The target is a HEAT repeat domain-containing protein from Entomospira.

Target sequence: MNKRLSLLAVMFTLSFMGVHAQNEQTKSSSKADALTRQARNNDRTQKLDLLHAFENGSIGVDQESLRALEILAGTGTVWRDHSTRSIDFADIRAGALAVLGGSGLDEARDIVLRVIDLETHPAVLAAGFNAIAMLGAGESTLALRVLNDAMLKNMARNRSNSVADEYLKAIEVLVDTSNPDLQTVEILTEISRGMGYSHNIRTRANDFLKSFW

Starting minibinder sequence: SIDEIVEKLIKRFPGFDKKFLRLIVFVYINKGNFDKAVDLAKEFLEANIDIIKEDEDGDEYEDDEEYKESKKYLDALKSPEFTKFLKEVLEEAK

A model of the two together, with the target as the first chain:
Amino acid sequence: MNKRLSLLAVMFTLSFMGVHAQNEQTKSSSKADALTRQARNNDRTQKLDLLHAFENGSIGVDQESLRALEILAGTGTVWRDHSTRSIDFADIRAGALAVLGGSGLDEARDIVLRVIDLETHPAVLAAGFNAIAMLGAGESTLALRVLNDAMLKNMARNRSNSVADEYLKAIEVLVDTSNPDLQTVEILTEISRGMGYSHNIRTRANDFLKSFW
Amino acid sequence: SIDEIVEKLIKRFPGFDKKFLRLIVFVYINKGNFDKAVDLAKEFLEANIDIIKEDEDGDEYEDDEEYKESKKYLDALKSPEFTKFLKEVLEEAK
């Protein structure tokens, strides 16, 4: 085999990789714009088709798709108009949160926390807590504070066993039992005493309190 | 430290569980209010008692050792002698 052909193949490969990388960046920007436009479509079917594409892996979850997922996750709450009633899109918000939870991206955590801060629907809030459990706390106490504030609002307004279930699972990931915070202790105590919570939920809250010491 | 305060309390009340005393001390340090710390501890004990009653048929919960201990601690928190000493130990640690 001629050594000159091997050297040219290497040089061509390096040049191709450089041009290919630039084209992928430009193409990815156009993909992000297309996904964002579909996510903003007020037609529920268009949003649902996009969500299903994320769920089945047809569209990957990366930096280019995060804005579209944020729009889906905030439909009817963060992004509201006359045609996007929050109740009509709760399933889409919950599905988008689950996709974000599976991504492993730090930016996905920030998106989920912003959605949780504004969310009142029990199924969506539960999906948000699960997404944070999957993503973890990161390098701050922000996730725990956001979940605790949202849980307090849920407990005061519309208690839900499904929300409490996901809260308890999430704090197992977020809380250092050797150094608990007072707000978490107060919430667990209230759950364990709470009229309207199932025996299973109250027992789990009580057991978790006992694990702190 | 929480552990130092708990050791003083156990010396005075050797029949008490360290985990229960840690709860009280933790809440006191973080709330800065003795009455609120006692109230939260009572709520914890009442929750534990209620859960045990639901797990046991009829009056069988009365024989449960954790029920007996929870009841004992709840009664202690209602006692002026215990709460006065507890308050004195906590305030000295401040």

All structures here are computed, and the effect of each mutation is inferred from the modelled interface rather than measured.

## Step 1: position 44

With isoleucine in place of Phe44, the binder outperforms the starting design in silico. In the binder's third helix, phenylalanine lay against target Leu209 and Lys210. Isoleucine keeps Leu209 and trades Lys210 for Thr189 and Trp213, suggesting that a compact, branched side chain fits this largely nonpolar patch better. This variant becomes the incumbent, the design that further mutations build on and are compared with.

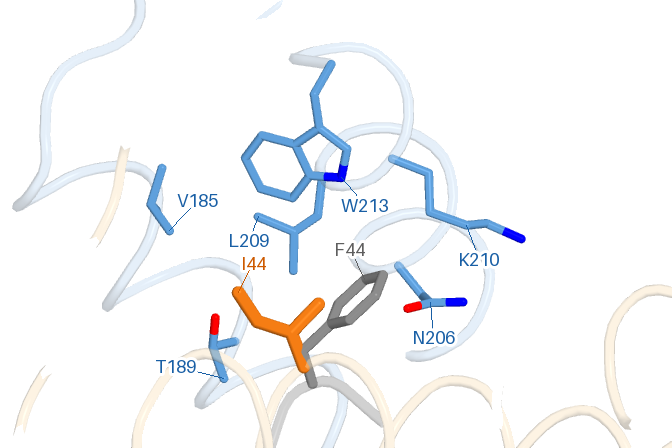
Isoleucine (orange) in place of binder Phe44 (gray), with target residues including Thr189, Leu209 and Trp213 in blue. The close-ups each come from a single predicted structure, whose polar contacts are dashed; a bond that most other predictions lack is treated as absent in the text.

## Step 2: positions 23, 47 and 69

Phenylalanine in place of Leu23, isoleucine in place of Ala47 and arginine in place of Glu69 together raise predicted affinity. In the second helix, Leu23 met only target Trp213, whereas the larger ring also reaches Val185 and Phe212. Ile47 covers target Ser192 and Arg193 as alanine did, and position 69 makes no lasting contact before or after.

Binder Lys19 gains a hydrogen bond to the backbone of target Ser211 and contact with Phe212, while binder Phe20 meets Trp213. Losses include the salt bridge from binder Glu46 to Arg193. Fuller nonpolar packing may explain the gain, though no mutation can be credited alone. All three carry forward.

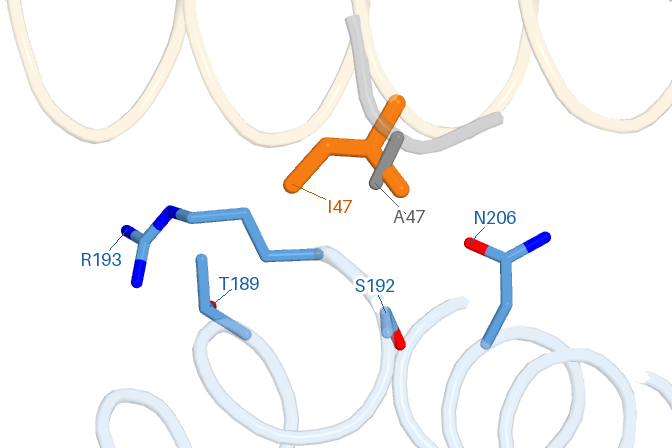
Isoleucine in place of binder Ala47, near target Ser192 and Arg193.

## Step 3: position 19

Predicted affinity falls sharply with isoleucine in place of Lys19. Lysine bonded to the target's Ser211 backbone and rested against Phe212 and Trp213, but isoleucine retains only Trp213. The site probably needs both lysine's long hydrocarbon stem and its terminal amine. The incumbent stands.

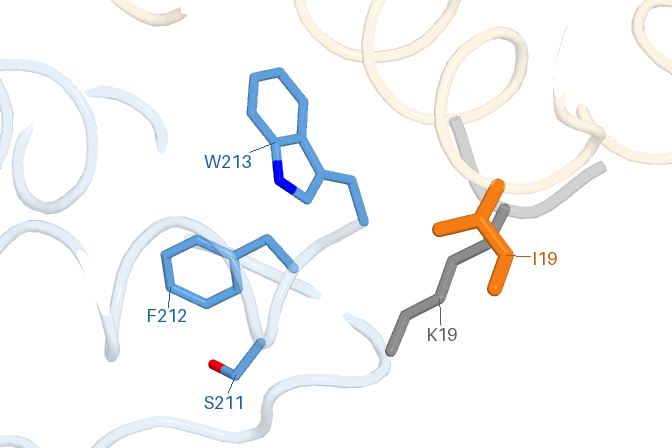
Isoleucine in place of binder Lys19, beside target Ser211, Phe212 and Trp213.

## Step 4: positions 44, 45 and 55

A variant with arginine in place of Ile44, phenylalanine in place of Leu45 and glutamine in place of Asp55 underperforms badly in silico. Arg44 keeps target Leu209 but loses Thr189 and Trp213, and Phe45 gives up leucine's contact with Trp213. Gln55 touches target His199 without aspartate's hydrogen bond. Charge in the nonpolar patch is one plausible cause, and the mutations are discarded.

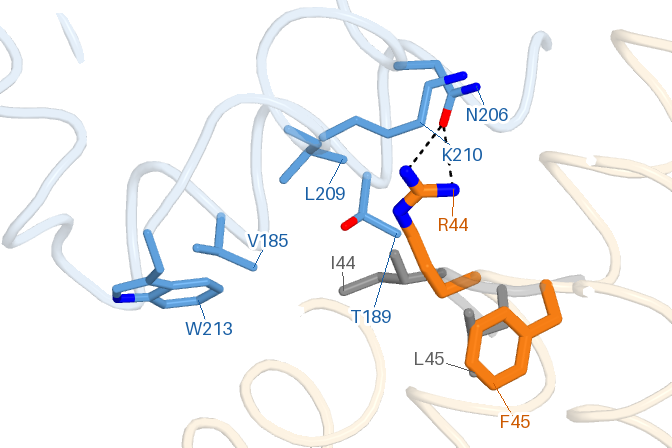
Arginine and phenylalanine in place of binder Ile44 and Leu45, near target Thr189, Leu209 and Trp213.

## Step 5: positions 17, 20, 66 and 73

Threonine in place of Asp17, tyrosine in place of Phe20, histidine in place of Glu66 and phenylalanine in place of Tyr73 lower predicted affinity steeply. Both new rings at 20 and 73 still meet target Trp213, while loop position 17 loses its faint contact there. His66, in the fourth helix, forfeits glutamate's salt bridge to target Lys210, and binder Asn48 loses its hydrogen bond to target Asn206. These polar losses may contribute. The incumbent is retained.

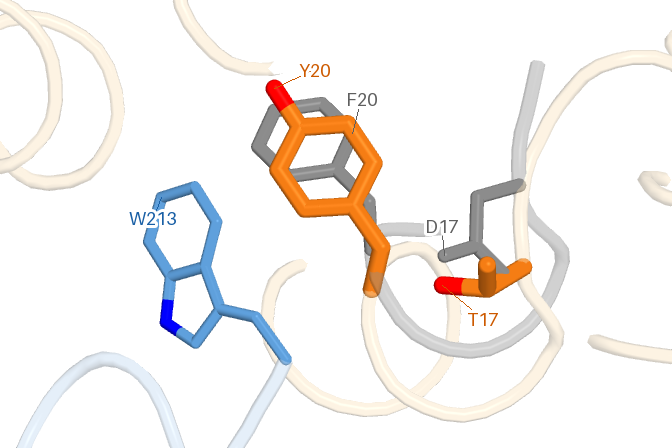
Tyrosine and threonine in place of binder Phe20 and Asp17, around target Trp213.

## Step 6: positions 44, 48, 54 and 66

With valine in place of Ile44, alanine in place of Asn48, and aspartate in place of both Glu54 and Glu66, the binder greatly underperforms in silico. Val44 keeps isoleucine's partners, and Asp66 still pairs with target Lys210. However, Ala48 loses the Asn206 hydrogen bond and the Trp213 contact, and Asp54 loses the salt bridge to target Arg202. Shorter side chains at 48 and 54 may simply lack the reach. None is kept.

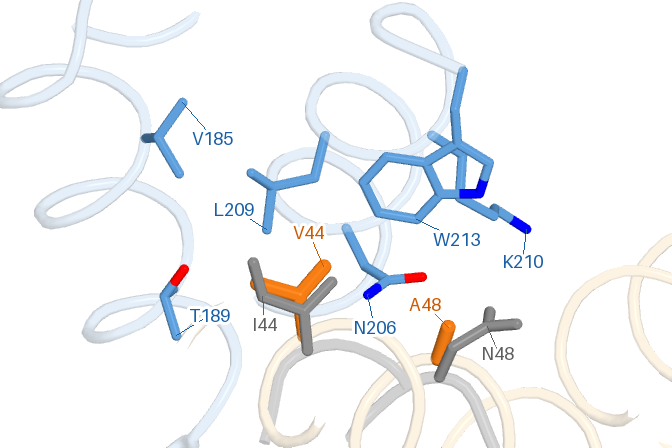
Valine and alanine in place of binder Ile44 and Asn48, near target Asn206, Leu209 and Trp213.

## Step 7: positions 19, 26, 30 and 73

Predicted affinity drops far with valine in place of Lys19, tyrosine in place of Phe26, alanine in place of Asn30 and asparagine in place of Tyr73. The modelled pose is too uncertain to yield new contacts. In the incumbent, which stays, Phe26 covers target Pro180, Asp181 and Leu182, Asn30 meets Leu182, and Tyr73 meets Trp213. Removing Lys19, already costly alone, could be explanation enough.

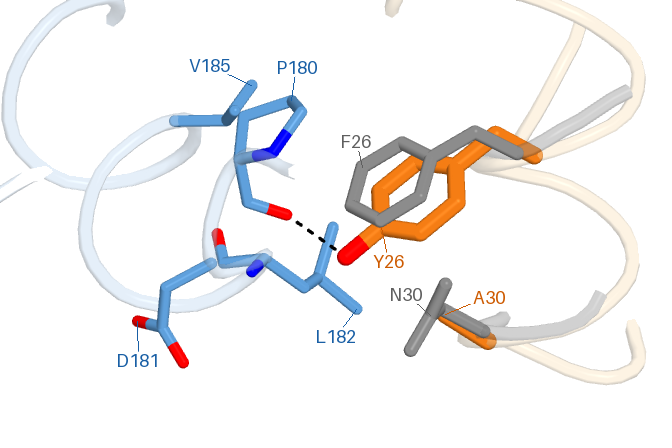
Tyrosine and alanine in place of binder Phe26 and Asn30, near target Pro180, Asp181 and Leu182.

## Step 8: position 17

Valine in place of Asp17 causes a large fall in predicted affinity and is dropped. Aspartate only grazed target Trp213, and valine has no stable partner, so direct contacts explain little. Binder Leu45 and Asn48 also lose Trp213, hinting that this loop residue helps position other parts of the binder.

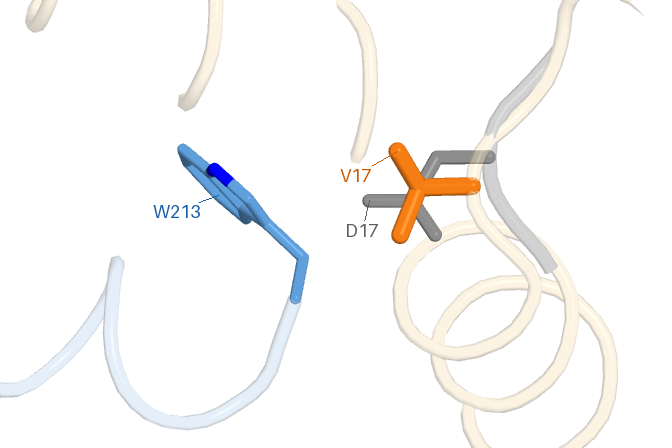
Valine in place of binder Asp17, near target Trp213.

## Step 9: positions 30, 43, 44 and 54

Lysine in place of both Asn30 and Ile44, phenylalanine in place of Glu43 and valine in place of Glu54 make the binder underperform severely in silico. No reliable pose emerges. The glutamates had formed salt bridges with target Arg193 and Arg202, which nonpolar replacements cannot do, and Lys44 would bring charge to the nonpolar patch. Either change could be responsible, and the incumbent remains.

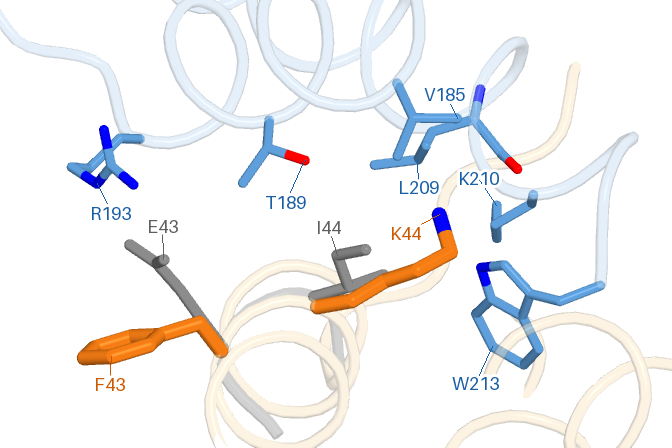
Lysine and phenylalanine in place of binder Ile44 and Glu43, overlaid on the incumbent's pose near target Thr189, Arg193 and Trp213.

## Step 10: positions 45, 51 and 66

Tyrosine in place of Leu45, lysine in place of Ile51 and phenylalanine in place of Glu66 send predicted affinity sharply down. The binder's placement becomes doubtful. Leu45 had touched target Trp213, and Ile51 lay along Arg202 and Asn206. Lys51 might repel that arginine, while Phe66 cannot preserve the Lys210 salt bridge. The set is rejected.

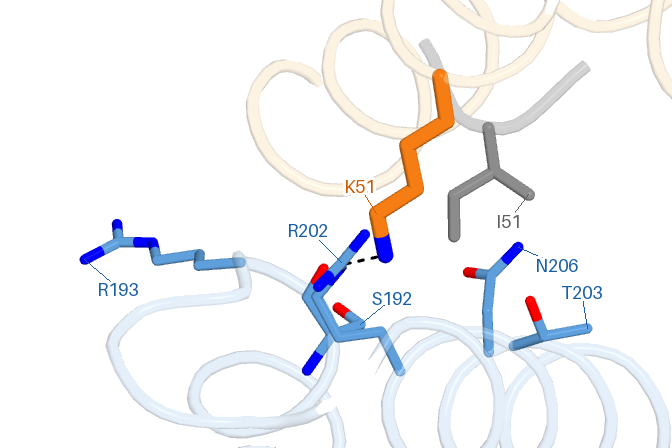
Lysine in place of binder Ile51, near target Arg202 and Asn206.

## Step 11: positions 23, 51 and 73

With valine in place of Phe23, alanine in place of Ile51 and proline in place of Tyr73, the incumbent's predicted affinity falls heavily, so the mutations are set aside. The model offers no dependable pose. Each mutation shrinks a side chain that lay against the target, presumably thinning the packing at Phe212, Arg202 and Trp213, respectively. Proline may also distort the binder's fourth helix.

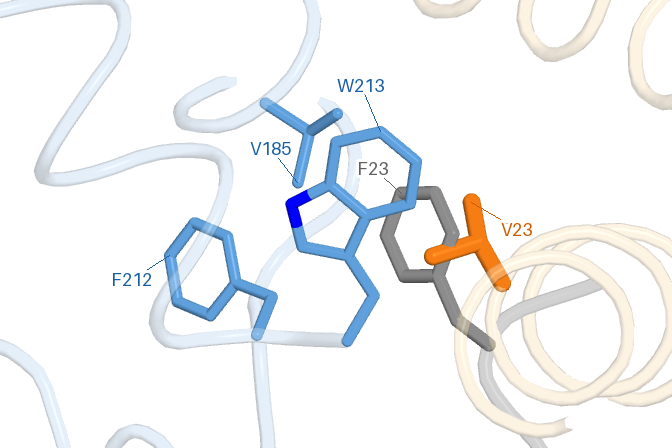
Valine in place of binder Phe23, near target Val185, Phe212 and Trp213.

## Step 12: positions 16, 27, 30 and 31

Methionine in place of Phe16, isoleucine in place of Val27, serine in place of Asn30 and leucine in place of Lys31 give a variant that outperforms the incumbent in silico. Positions 16 and 27 make no lasting target contact in either design. Ser30 and Leu31 both stay against target Leu182, and leucine may suit that nonpolar neighbor well enough to offset losing lysine's salt bridge to target Glu186. Elsewhere, binder Arg69 gains a hydrogen bond to the Trp213 backbone, while Ile44 loses Leu209. The individual contributions are unresolved, and all four mutations enter the new incumbent.

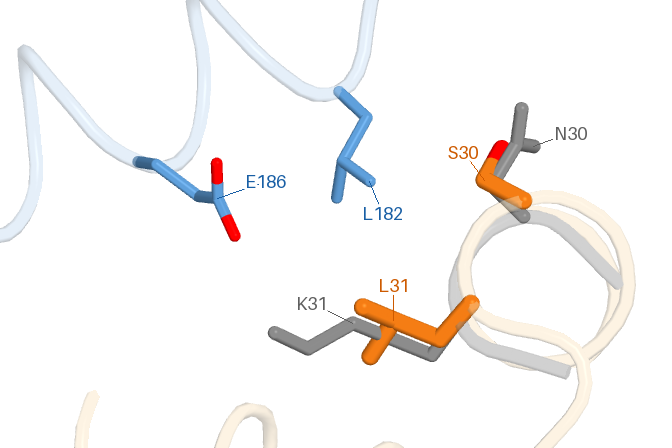
Leucine and serine in place of binder Lys31 and Asn30, beside target Leu182 and Glu186.

## Step 13: positions 19, 43, 47 and 50

Predicted affinity declines markedly with phenylalanine in place of Lys19, aspartate in place of Glu43, glutamine in place of Ile47 and serine in place of Asp50. Phe19 retains only target Trp213, losing Ser211 and Phe212 as isoleucine did, which is a likely cause. Asp43 keeps the Arg193 salt bridge but loses Thr189, and contacts at 47 and 50 are unchanged. Binder Arg69 and Asn48 also separate from Trp213. The incumbent holds.

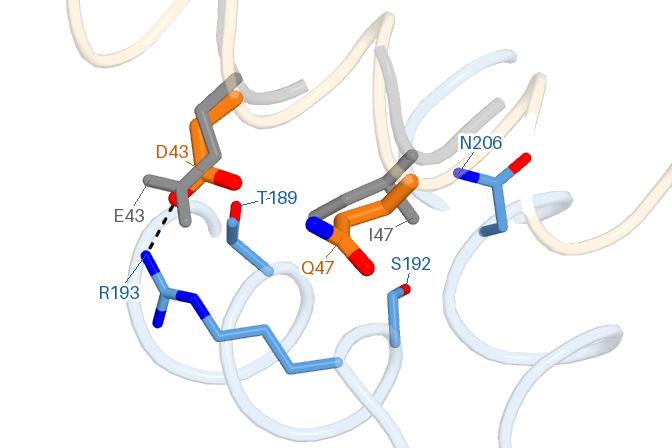
Glutamine and aspartate in place of binder Ile47 and Glu43, near target Thr189, Ser192 and Arg193.

## Step 14: positions 23, 43 and 44

A binder with asparagine in place of Phe23, leucine in place of Glu43 and valine in place of Ile44 underperforms by a wide margin in silico. Its pose is unresolved. Small, polar asparagine probably cannot replace the ring's packing against target Val185, Phe212 and Trp213, and leucine cannot form the Arg193 salt bridge. Nothing carries forward.

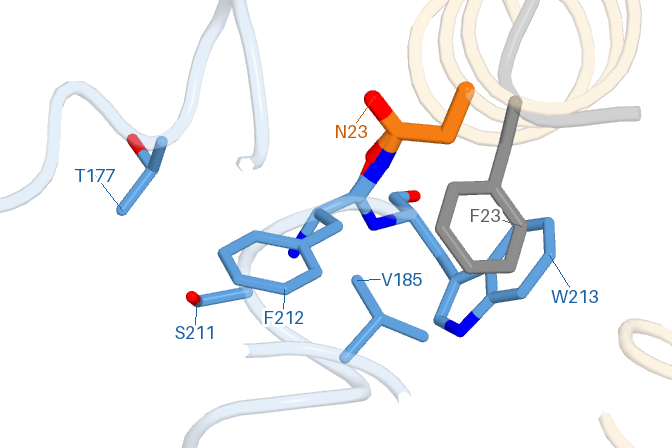
Asparagine in place of binder Phe23, near target Val185, Phe212 and Trp213.

## Step 15: positions 19, 40, 45 and 51

Histidine in place of Lys19, arginine in place of Leu40, methionine in place of Leu45 and tryptophan in place of Ile51 sharply reduce predicted affinity. No trustworthy pose is found. Besides removing Lys19, the mutations put charge where Leu40 brushed target Leu182, Val185 and Thr189, and a bulky ring where Ile51 fitted against Arg202 and Asn206. Any of these could contribute, and the incumbent is unchanged.

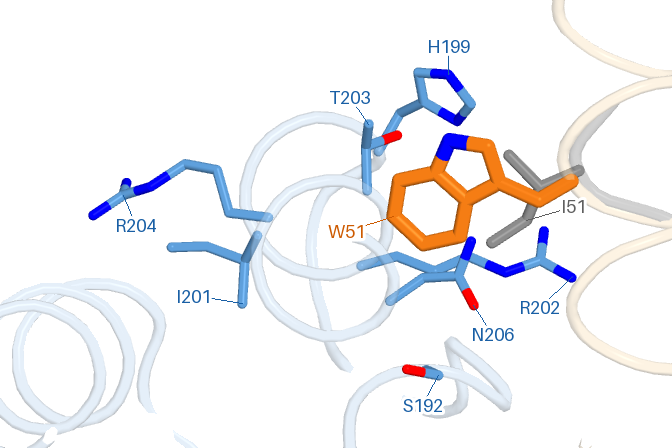
Tryptophan in place of binder Ile51, overlaid on the incumbent's pose near target Arg202 and Asn206.

## Final design

The best design combines the mutations of steps 1, 2 and 12. It far outperforms the starting binder in silico, and its interface is predicted with confidence.

Final sequence: SIDEIVEKLIKRFPGMDKKFLRFIVFIYISLGNFDKAVDLAKEILEINIDIIKEDEDGDEYEDDEEYKRSKKYLDALKSPEFTKFLKEVLEEAK

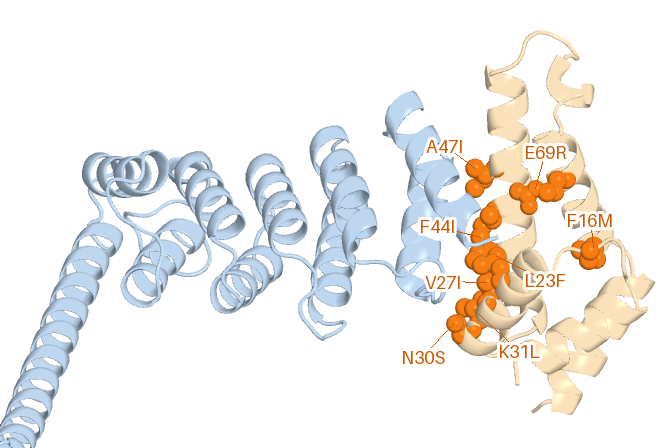
The final complex, with the target pale blue, the binder pale orange and side chains that differ from the start as orange spheres.

## What the predictions favor

The predictions favor enclosing the target's terminal Trp213 with binder aromatics at 20, 23 and 73 and aliphatic side chains at 44 and 45. Lys19 and Arg69 add hydrogen bonds to the neighboring target backbone. Binder Phe26, Ser30 and Leu31 cover target Leu182, while isoleucines at 47 and 51 lie along Arg193 and Arg202. Polar partners complete the interface, pairing binder Glu43 with target Arg193, Glu54 with Arg202, Asn48 with Asn206 and Asp55 with His199.

Single mutations give the firmest guidance, favoring isoleucine over phenylalanine at 44 and the retention of Lys19 and Asp17. Combined mutations argue more tentatively against charge at 44, smaller side chains at 23, and replacing Leu45, Ile51 or the glutamates at 43, 54 and 66.